# Fitting a nanobody to the strands of ribosomal protein eL33

The nanobody covers a surface of large ribosomal subunit protein eL33, from Desulfurococcales, formed mostly by the two ends of the target chain. Here, strands bearing hydrophobic side chains lie between a basic stretch near the N terminus and an acidic tail.

Target sequence: MSGEDKRVYTGIILGYRLGSNTQYEKQVLIRVDGVNDRASASRLIGWKVLYRDGKGNEYRGKIVHVHGSKGVVIAVFKPNLPGQARGGNVYIYPKGIELVFEEEKQ

Starting nanobody: QVQLVESGGGVVQPGRSLRLSCAASGFTISSYTMGWYRQAPGKQRELVASIIAIGRLKNYADSVKGRFTISRDNSKNTMYLQMNSLKPEDTAVYYCARSDSDLLFSPSEYQYWGQGTQVTVSS

Computed backbone of the complex, before any changes:
Amino acid sequence: MSGEDKRVYTGIILGYRLGSNTQYEKQVLIRVDGVNDRASASRLIGWKVLYRDGKGNEYRGKIVHVHGSKGVVIAVFKPNLPGQARGGNVYIYPKGIELVFEEEKQ
Amino acid sequence: QVQLVESGGGVVQPGRSLRLSCAASGFTISSYTMGWYRQAPGKQRELVASIIAIGRLKNYADSVKGRFTISRDNSKNTMYLQMNSLKPEDTAVYYCARSDSDLLFSPSEYQYWGQGTQVTVSS
Repeated sequence: MSGEDKRVYTGIILGYRLGSNTQYEKQVLIRVDGVNDRASASRLIGWKVLYRDGKGNEYRGKIVHVHGSKGVVIAVFKPNLPGQARGGNVYIYPKGIELVFEEEKQ
Repeated sequence: QVQLVESGGGVVQPGRSLRLSCAASGFTISSYTMGWYRQAPGKQRELVASIIAIGRLKNYADSVKGRFTISRDNSKNTMYLQMNSLKPEDTAVYYCARSDSDLLFSPSEYQYWGQGTQVTVSS
């Protein structure tokens, strides 16, 4: 397998996808660091997303689409992200891998 | 002068447990992405578990999830792999490895490897 199939990407939550159609209200735009074209972004469809807020709450999502041609992806989260998640850092990792945060030391 | 030394391998019956250790010298393990890989005869080396430096994230291969636990003791500069409920298909040489990358855990991105320790699971 290539090195790209076995890495974690970082990214930034841009916000919820805007539109007049309510079916967009759970879709989150994410800019993926180091991904700058549609082809590279398309390989991330199905990949998992992990966000942890400042209080330590964890939110997990999945990339469902590509947005545009500059490496922005669309993810859906369960549970939904809080409103203050905009600008927050996420970790993006392959489907078939389960990431968990290391336990805090005693 | 980076060195990685695995220990704890052996021959065990199915269903039993082993704990592997990886003693590191020449660097601080908490600062780097570290991983356990294994290679069975005739197969490619595969990821078992890793601790990724960015975010301090653990990951596990699906085949070992729930049975194996990666951990580290930073005061001893040592990484561990606790292997429970061992199966014959876990038979392999197990390697610990360090990556210079914070983000990558594929074999091609690991530059430092130990010599390996044999784990054999057979009745």

All structures and changes in binding described here are computed, not measured. Residues are numbered sequentially along each chain, without an antibody numbering scheme. Each variant is made from, and compared with, the best design so far, called the incumbent.

## CDR3 and the basic stretch

The first substitution, F105I, replaces a CDR3 ring that rests against target K6 and I97. Predicted affinity is essentially unchanged, and the starting design stays. The isoleucine touches target K6, R7 and P94 and forms a backbone hydrogen bond with K6, suggesting that an aliphatic side chain can also serve here.

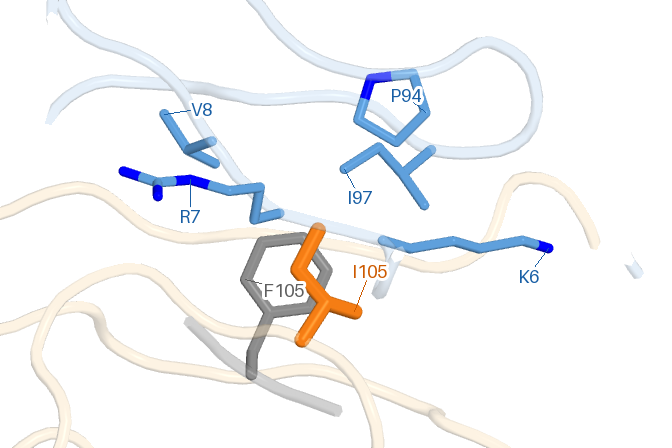
F105I beside target K6, R7, P94 and I97, with the old side chain gray, the new one orange and target residues blue. Only one of the repeated predictions is pictured each time, with dashes for its possible hydrogen bonds; a bond that most other predictions lack is treated as absent in the text.

## CDR2 and the acidic tail

R56G and K58D change two CDR2 residues that pair backbone to backbone with target E102 and V100, respectively. Binder K58 also forms a salt bridge with target E103. Predicted affinity decreases sharply, and no reliable pose emerges. Removing two positive charges and adding a negative one probably suits the acidic tail poorly.

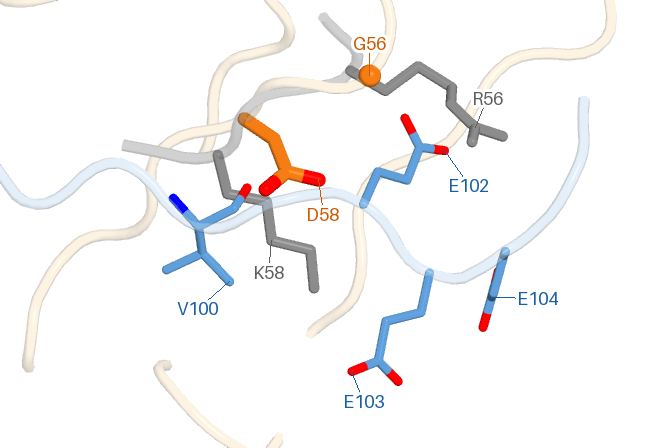
R56G and K58D near target V100, E102, E103 and E104.

R56F replaces the same partner of target E102, while L103D alters a CDR3 leucine lying against target R7. The pair is computed to be highly unfavorable. The nanobody cannot be placed with confidence, so contacts cannot tell us which substitution matters.

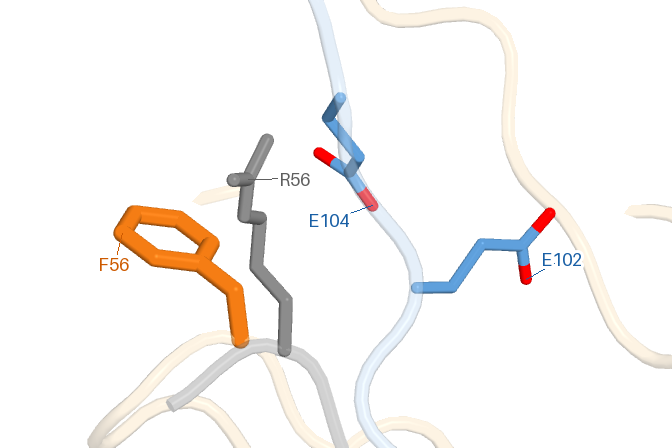
R56F with target E102 and E104.

Next, K58G removes the side chain that reaches target E103, and L103Y puts a ring in place of the leucine beside target R7. This variant is predicted to destabilize the complex. Its pose is uncertain, though glycine could both forfeit the salt bridge and loosen the paired backbone.

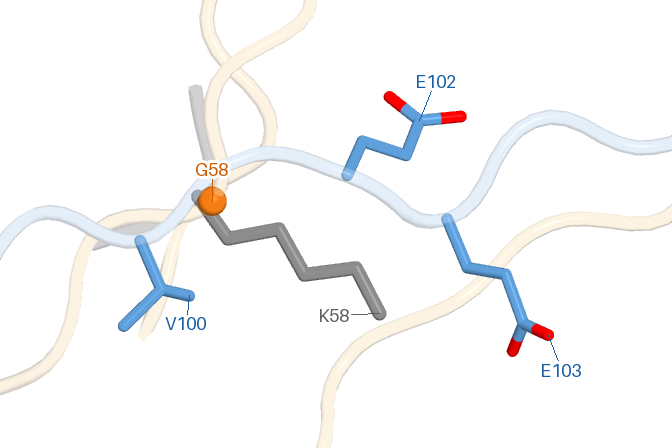
K58G near target V100, E102 and E103.

## Around target R7 and V8

L103Y now comes alone, replacing the leucine that touches target R7. Predicted affinity increases greatly, and this variant becomes the incumbent. The tyrosine keeps that contact and adds a backbone hydrogen bond with target V8, which binder I52 now touches too. The ring may help seat CDR3 along the strand. The result also points to K58G as the liability in the previous pair.

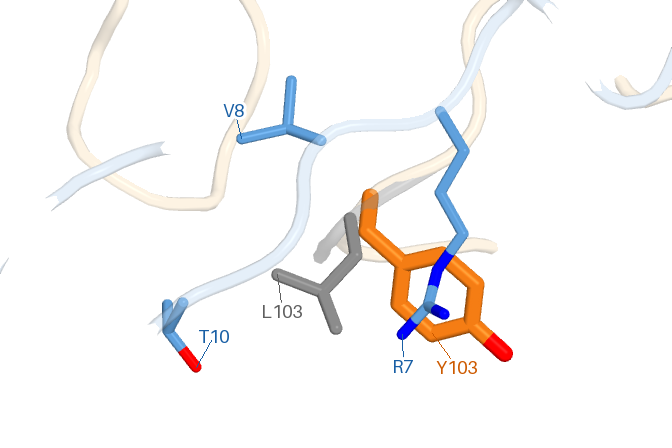
L103Y beside target R7, V8 and T10.

I52W enlarges a CDR2 residue resting on target V8 and L99, and L104I reshapes a CDR3 contact with target R7. Together they are predicted to be very harmful. The tryptophan retains both partners, but the new isoleucine only grazes the target, and binder I54 and K58 lose contacts. Either added bulk or altered branching may shift the loops.

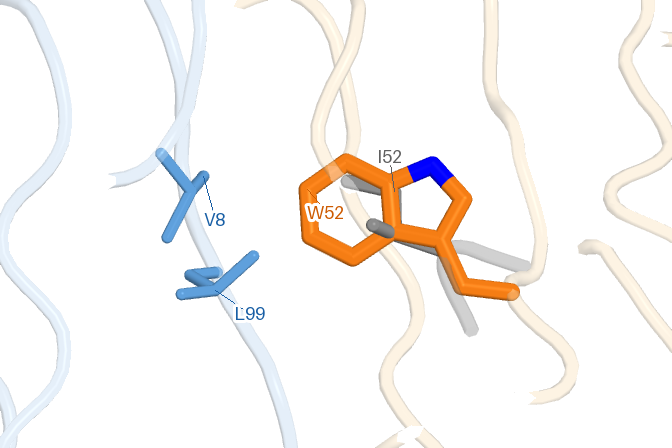
I52W with target V8 and L99.

Y103D replaces the tyrosine beside target R7 and V8, along with S106L at a serine touching target K6. The computed effect is strongly unfavorable. Yet the aspartate keeps the backbone bond and gains a salt bridge with target R7, and the leucine still meets target K6. The cost may lie elsewhere, as binder I52 leaves target L99 and binder K58 loses its salt bridge.

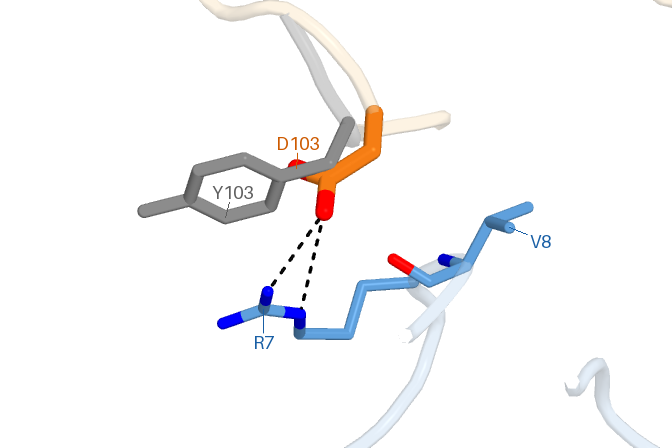
Y103D next to target R7 and V8.

L104D puts an acid where leucine leans on target R7. Predicted affinity decreases. The aspartate touches that arginine without forming a salt bridge, while contacts elsewhere are both gained and lost. Leucine may simply be a better match for the arginine's hydrocarbon stem.

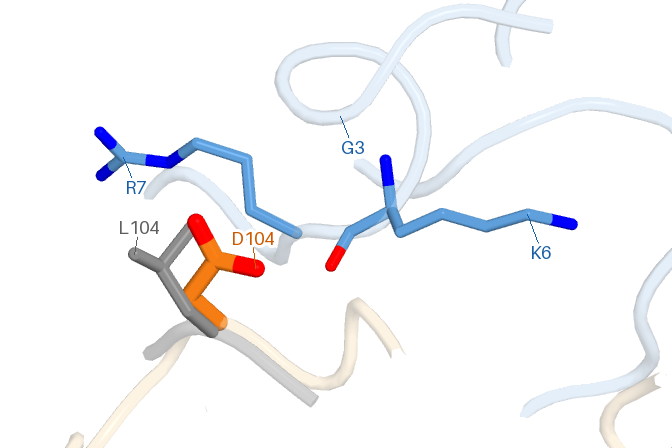
L104D near target G3, K6 and R7.

## CDR2 and the hydrophobic patch

Binder L57 sits against target Y91, L99 and F101. L57W enlarges it, while L104Q makes the neighbor of target R7 polar. The combination is predicted to destabilize the complex severely and yields no trustworthy pose. Tryptophan may crowd the patch, but its effect cannot be separated from the glutamine's.

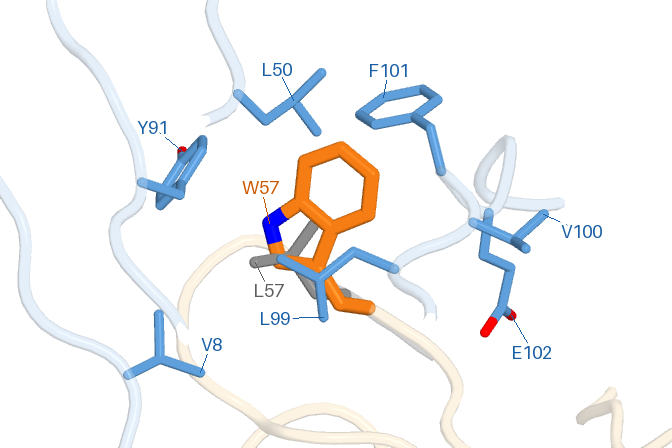
L57W among target Y91, L99 and F101.

L57V shortens the same leucine, and Y103V replaces the tyrosine at target R7 and V8. Predicted affinity decreases steeply. There is no dependable structure to inspect, though two short, branched side chains might leave both sites underfilled.

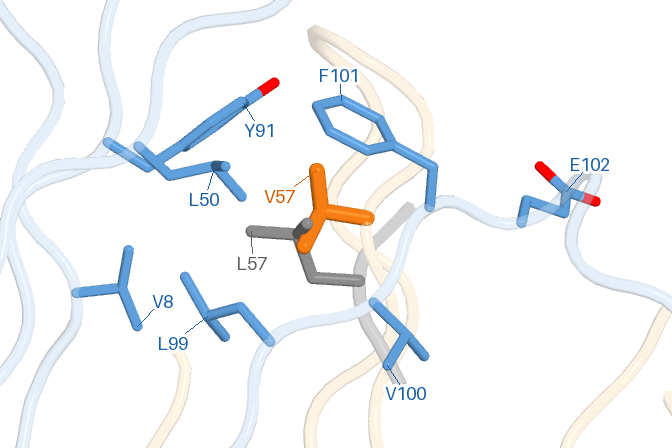
L57V with target Y91, L99 and F101.

L57K alone introduces a charge at the position facing target Y91, L99 and F101. It is computed to be very unfavorable, again without a settled pose. A likely reason is the cost of stripping water from lysine against a largely nonpolar surface.

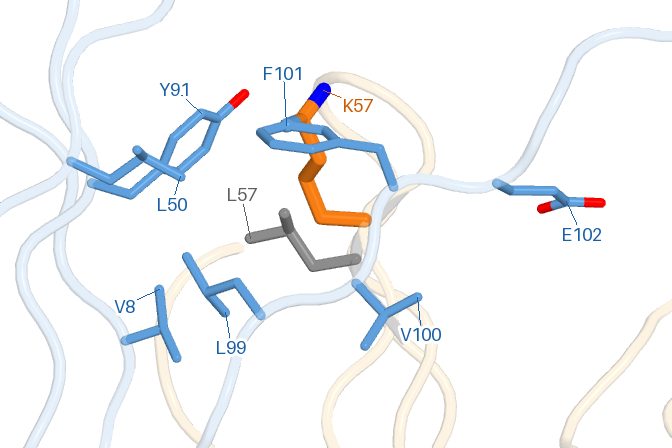
L57K beside target Y91, L99 and F101.

I51N and R56N alter two neighbors of target E102, the first touching it and the second bonded to its backbone. A large decrease in predicted affinity follows, and the binding geometry is unresolved. Losing the isoleucine might unsettle CDR2, and the arginine's charge could also matter.

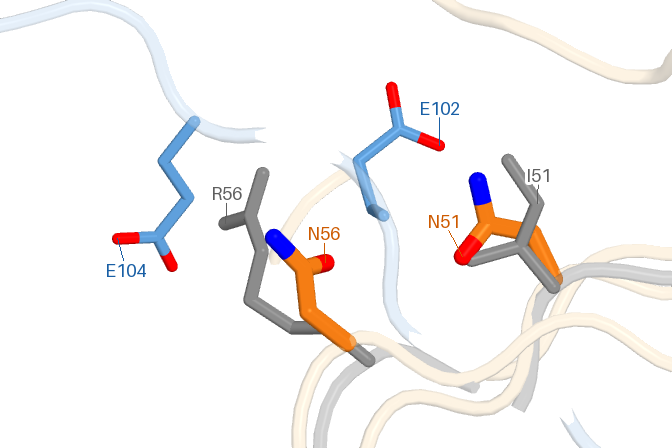
I51N and R56N near target E102 and E104.

## Around target I97

In the incumbent, which still carries only L103Y, binder F105 contacts target K6, R7, V8 and I97. F105L is predicted to be harmless but offers no gain and is not kept. Leucine preserves the backbone bond with target K6 and trades target I97 for P94. As with isoleucine earlier, a hydrophobic side chain seems sufficient.

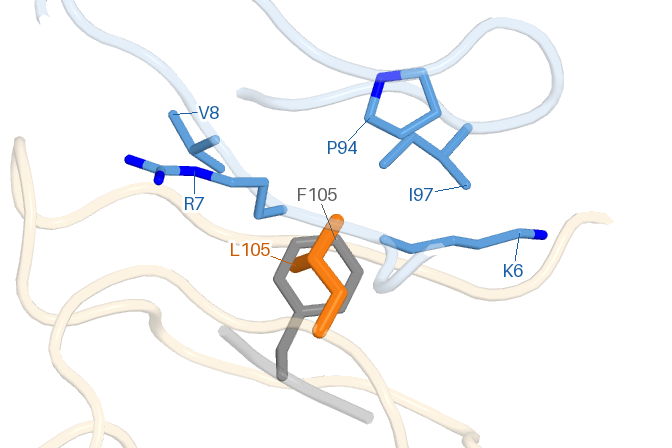
F105L among target K6, R7, V8, P94 and I97.

G55F adds a ring where CDR2 only brushes target Y91 and F101, and N59L replaces an asparagine lying on target L99. The pair is predicted to stabilize the complex and joins L103Y in the new incumbent. The phenylalanine meets target T10 and Y91, while the leucine spans target I97 and L99. Binder Y60 and D62 gain backbone bonds with target E98 and G96, although binder I51 and I52 lose contacts. Broader hydrophobic coverage is a plausible cause, with neither substitution tested alone.

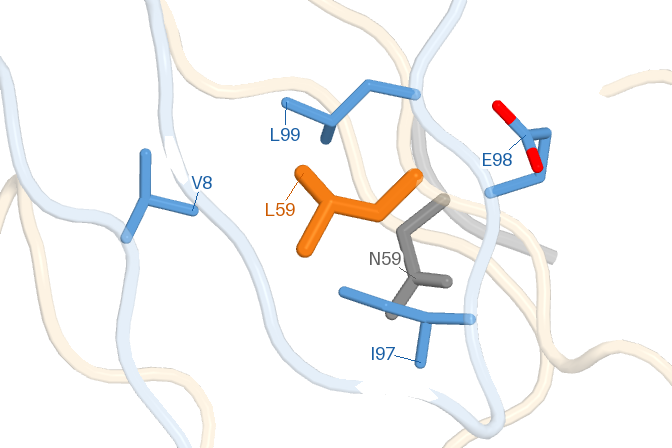
N59L beside target V8, I97, E98 and L99.

## The rim at target E102

Binder R56 now has a salt bridge with target E104 as well as its backbone bond with target E102. R56H leaves predicted affinity about level, so arginine stays. Histidine keeps only the backbone bond, which suggests that the salt bridge is dispensable in this incumbent.

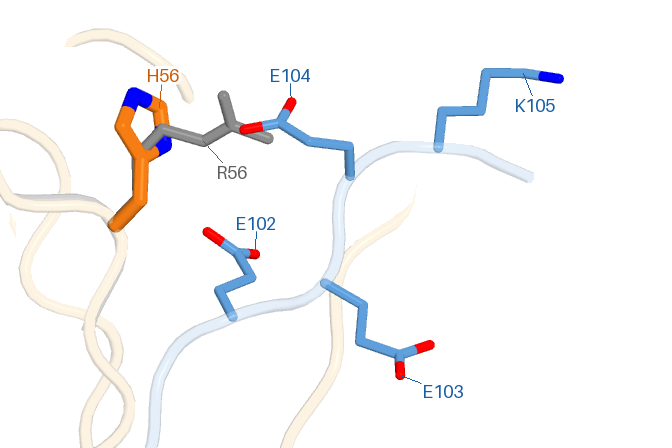
R56H with target E102, E103 and E104.

I51K changes a residue in marginal contact with target E102, and Y103F removes the hydroxyl from the tyrosine paired with target V8. The computed effect is neutral, and neither is carried forward. The lysine forms a salt bridge with target E102, perhaps offset by the cost of shedding water. The phenylalanine keeps the backbone bond, so the hydroxyl appears unnecessary, unless the two effects cancel.

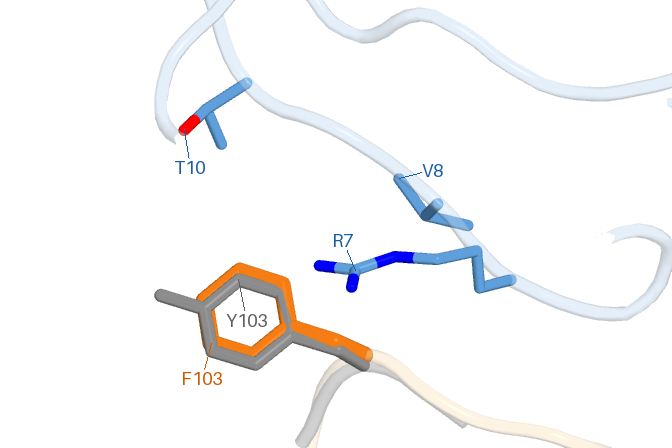
Y103F near target R7, V8 and T10.

## Across target Y91 and L99

L57F replaces the leucine now touching target Y91 and F101, and L104N replaces the one on target R7. This variant is predicted to be harmful. The phenylalanine reaches target V8 and L99 as well, and the asparagine still touches target R7, so the contacts do not explain the loss. A polar residue at binder position 104 may contribute, as with L104D.

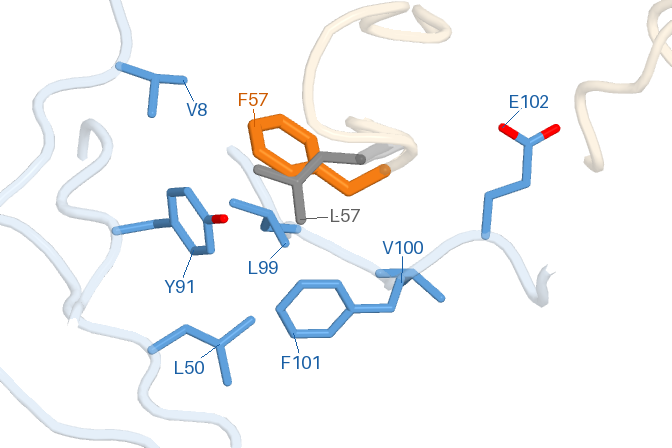
L57F among target V8, Y91, L99 and F101.

F55K swaps the ring on target T10 and Y91 for a charge, while L59F enlarges the leucine on target I97 and L99. Predicted affinity decreases substantially. The lysine finds no lasting partner, whereas the new phenylalanine keeps both contacts and adds target V8. Lost packing at binder position 55 is a plausible cause, though crowding at 59 is possible too.

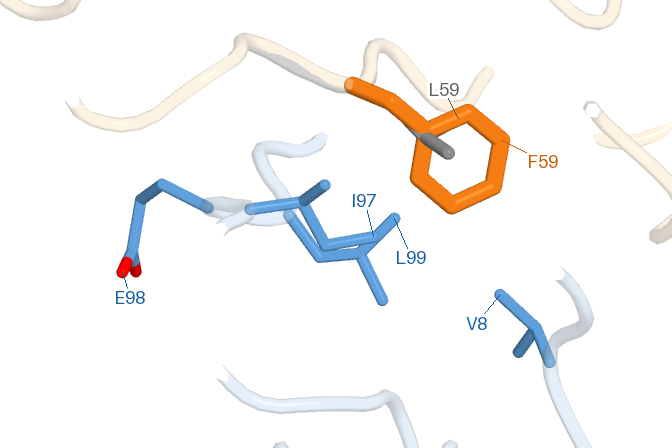
L59F with target V8, I97, E98 and L99.

## The whole interface

The best design carries G55F, N59L and L103Y. Its predicted affinity is far higher than that of the starting nanobody, and its interface is modelled with confidence.

Final nanobody: QVQLVESGGGVVQPGRSLRLSCAASGFTISSYTMGWYRQAPGKQRELVASIIAIFRLKLYADSVKGRFTISRDNSKNTMYLQMNSLKPEDTAVYYCARSDSDYLFSPSEYQYWGQGTQVTVSS

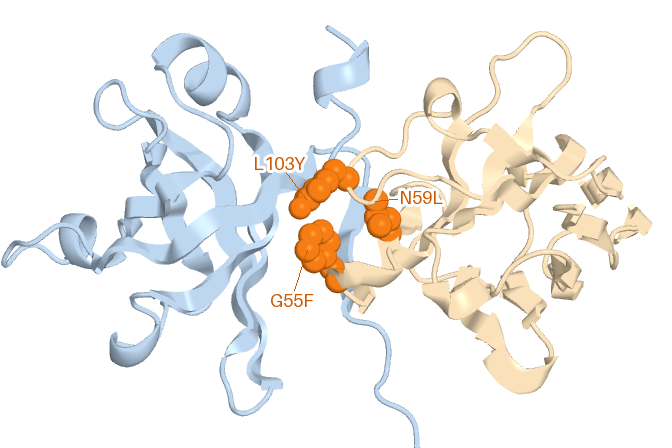
The final complex, with the target pale blue, the binder pale orange and the side chains that differ from the start as orange spheres.

The predictions favor a binder that pairs its backbone with both ends of the target. Binder residues 56, 58, 60 and 62 bond with target E102, V100, E98 and G96, while binder residues 103 and 105 bond with target V8 and K6.

On that scaffold, they favor hydrophobic binder side chains: leucine at 57, phenylalanine at 55 together with leucine at 59, an aromatic ring at 103, and leucine at 104. Position 105 accepts phenylalanine, leucine or isoleucine. Near the acidic tail, they favor keeping lysine at 58, with arginine or histidine at 56.

The clearest things to avoid in the binder are lysine at 57, glycine at 58 and aspartate at 104. Tryptophan at 52 or 57 and aspartate at 58 or 103 are also suspect, although each appears only alongside another substitution. An extra salt bridge is no guarantee of higher predicted affinity on this surface.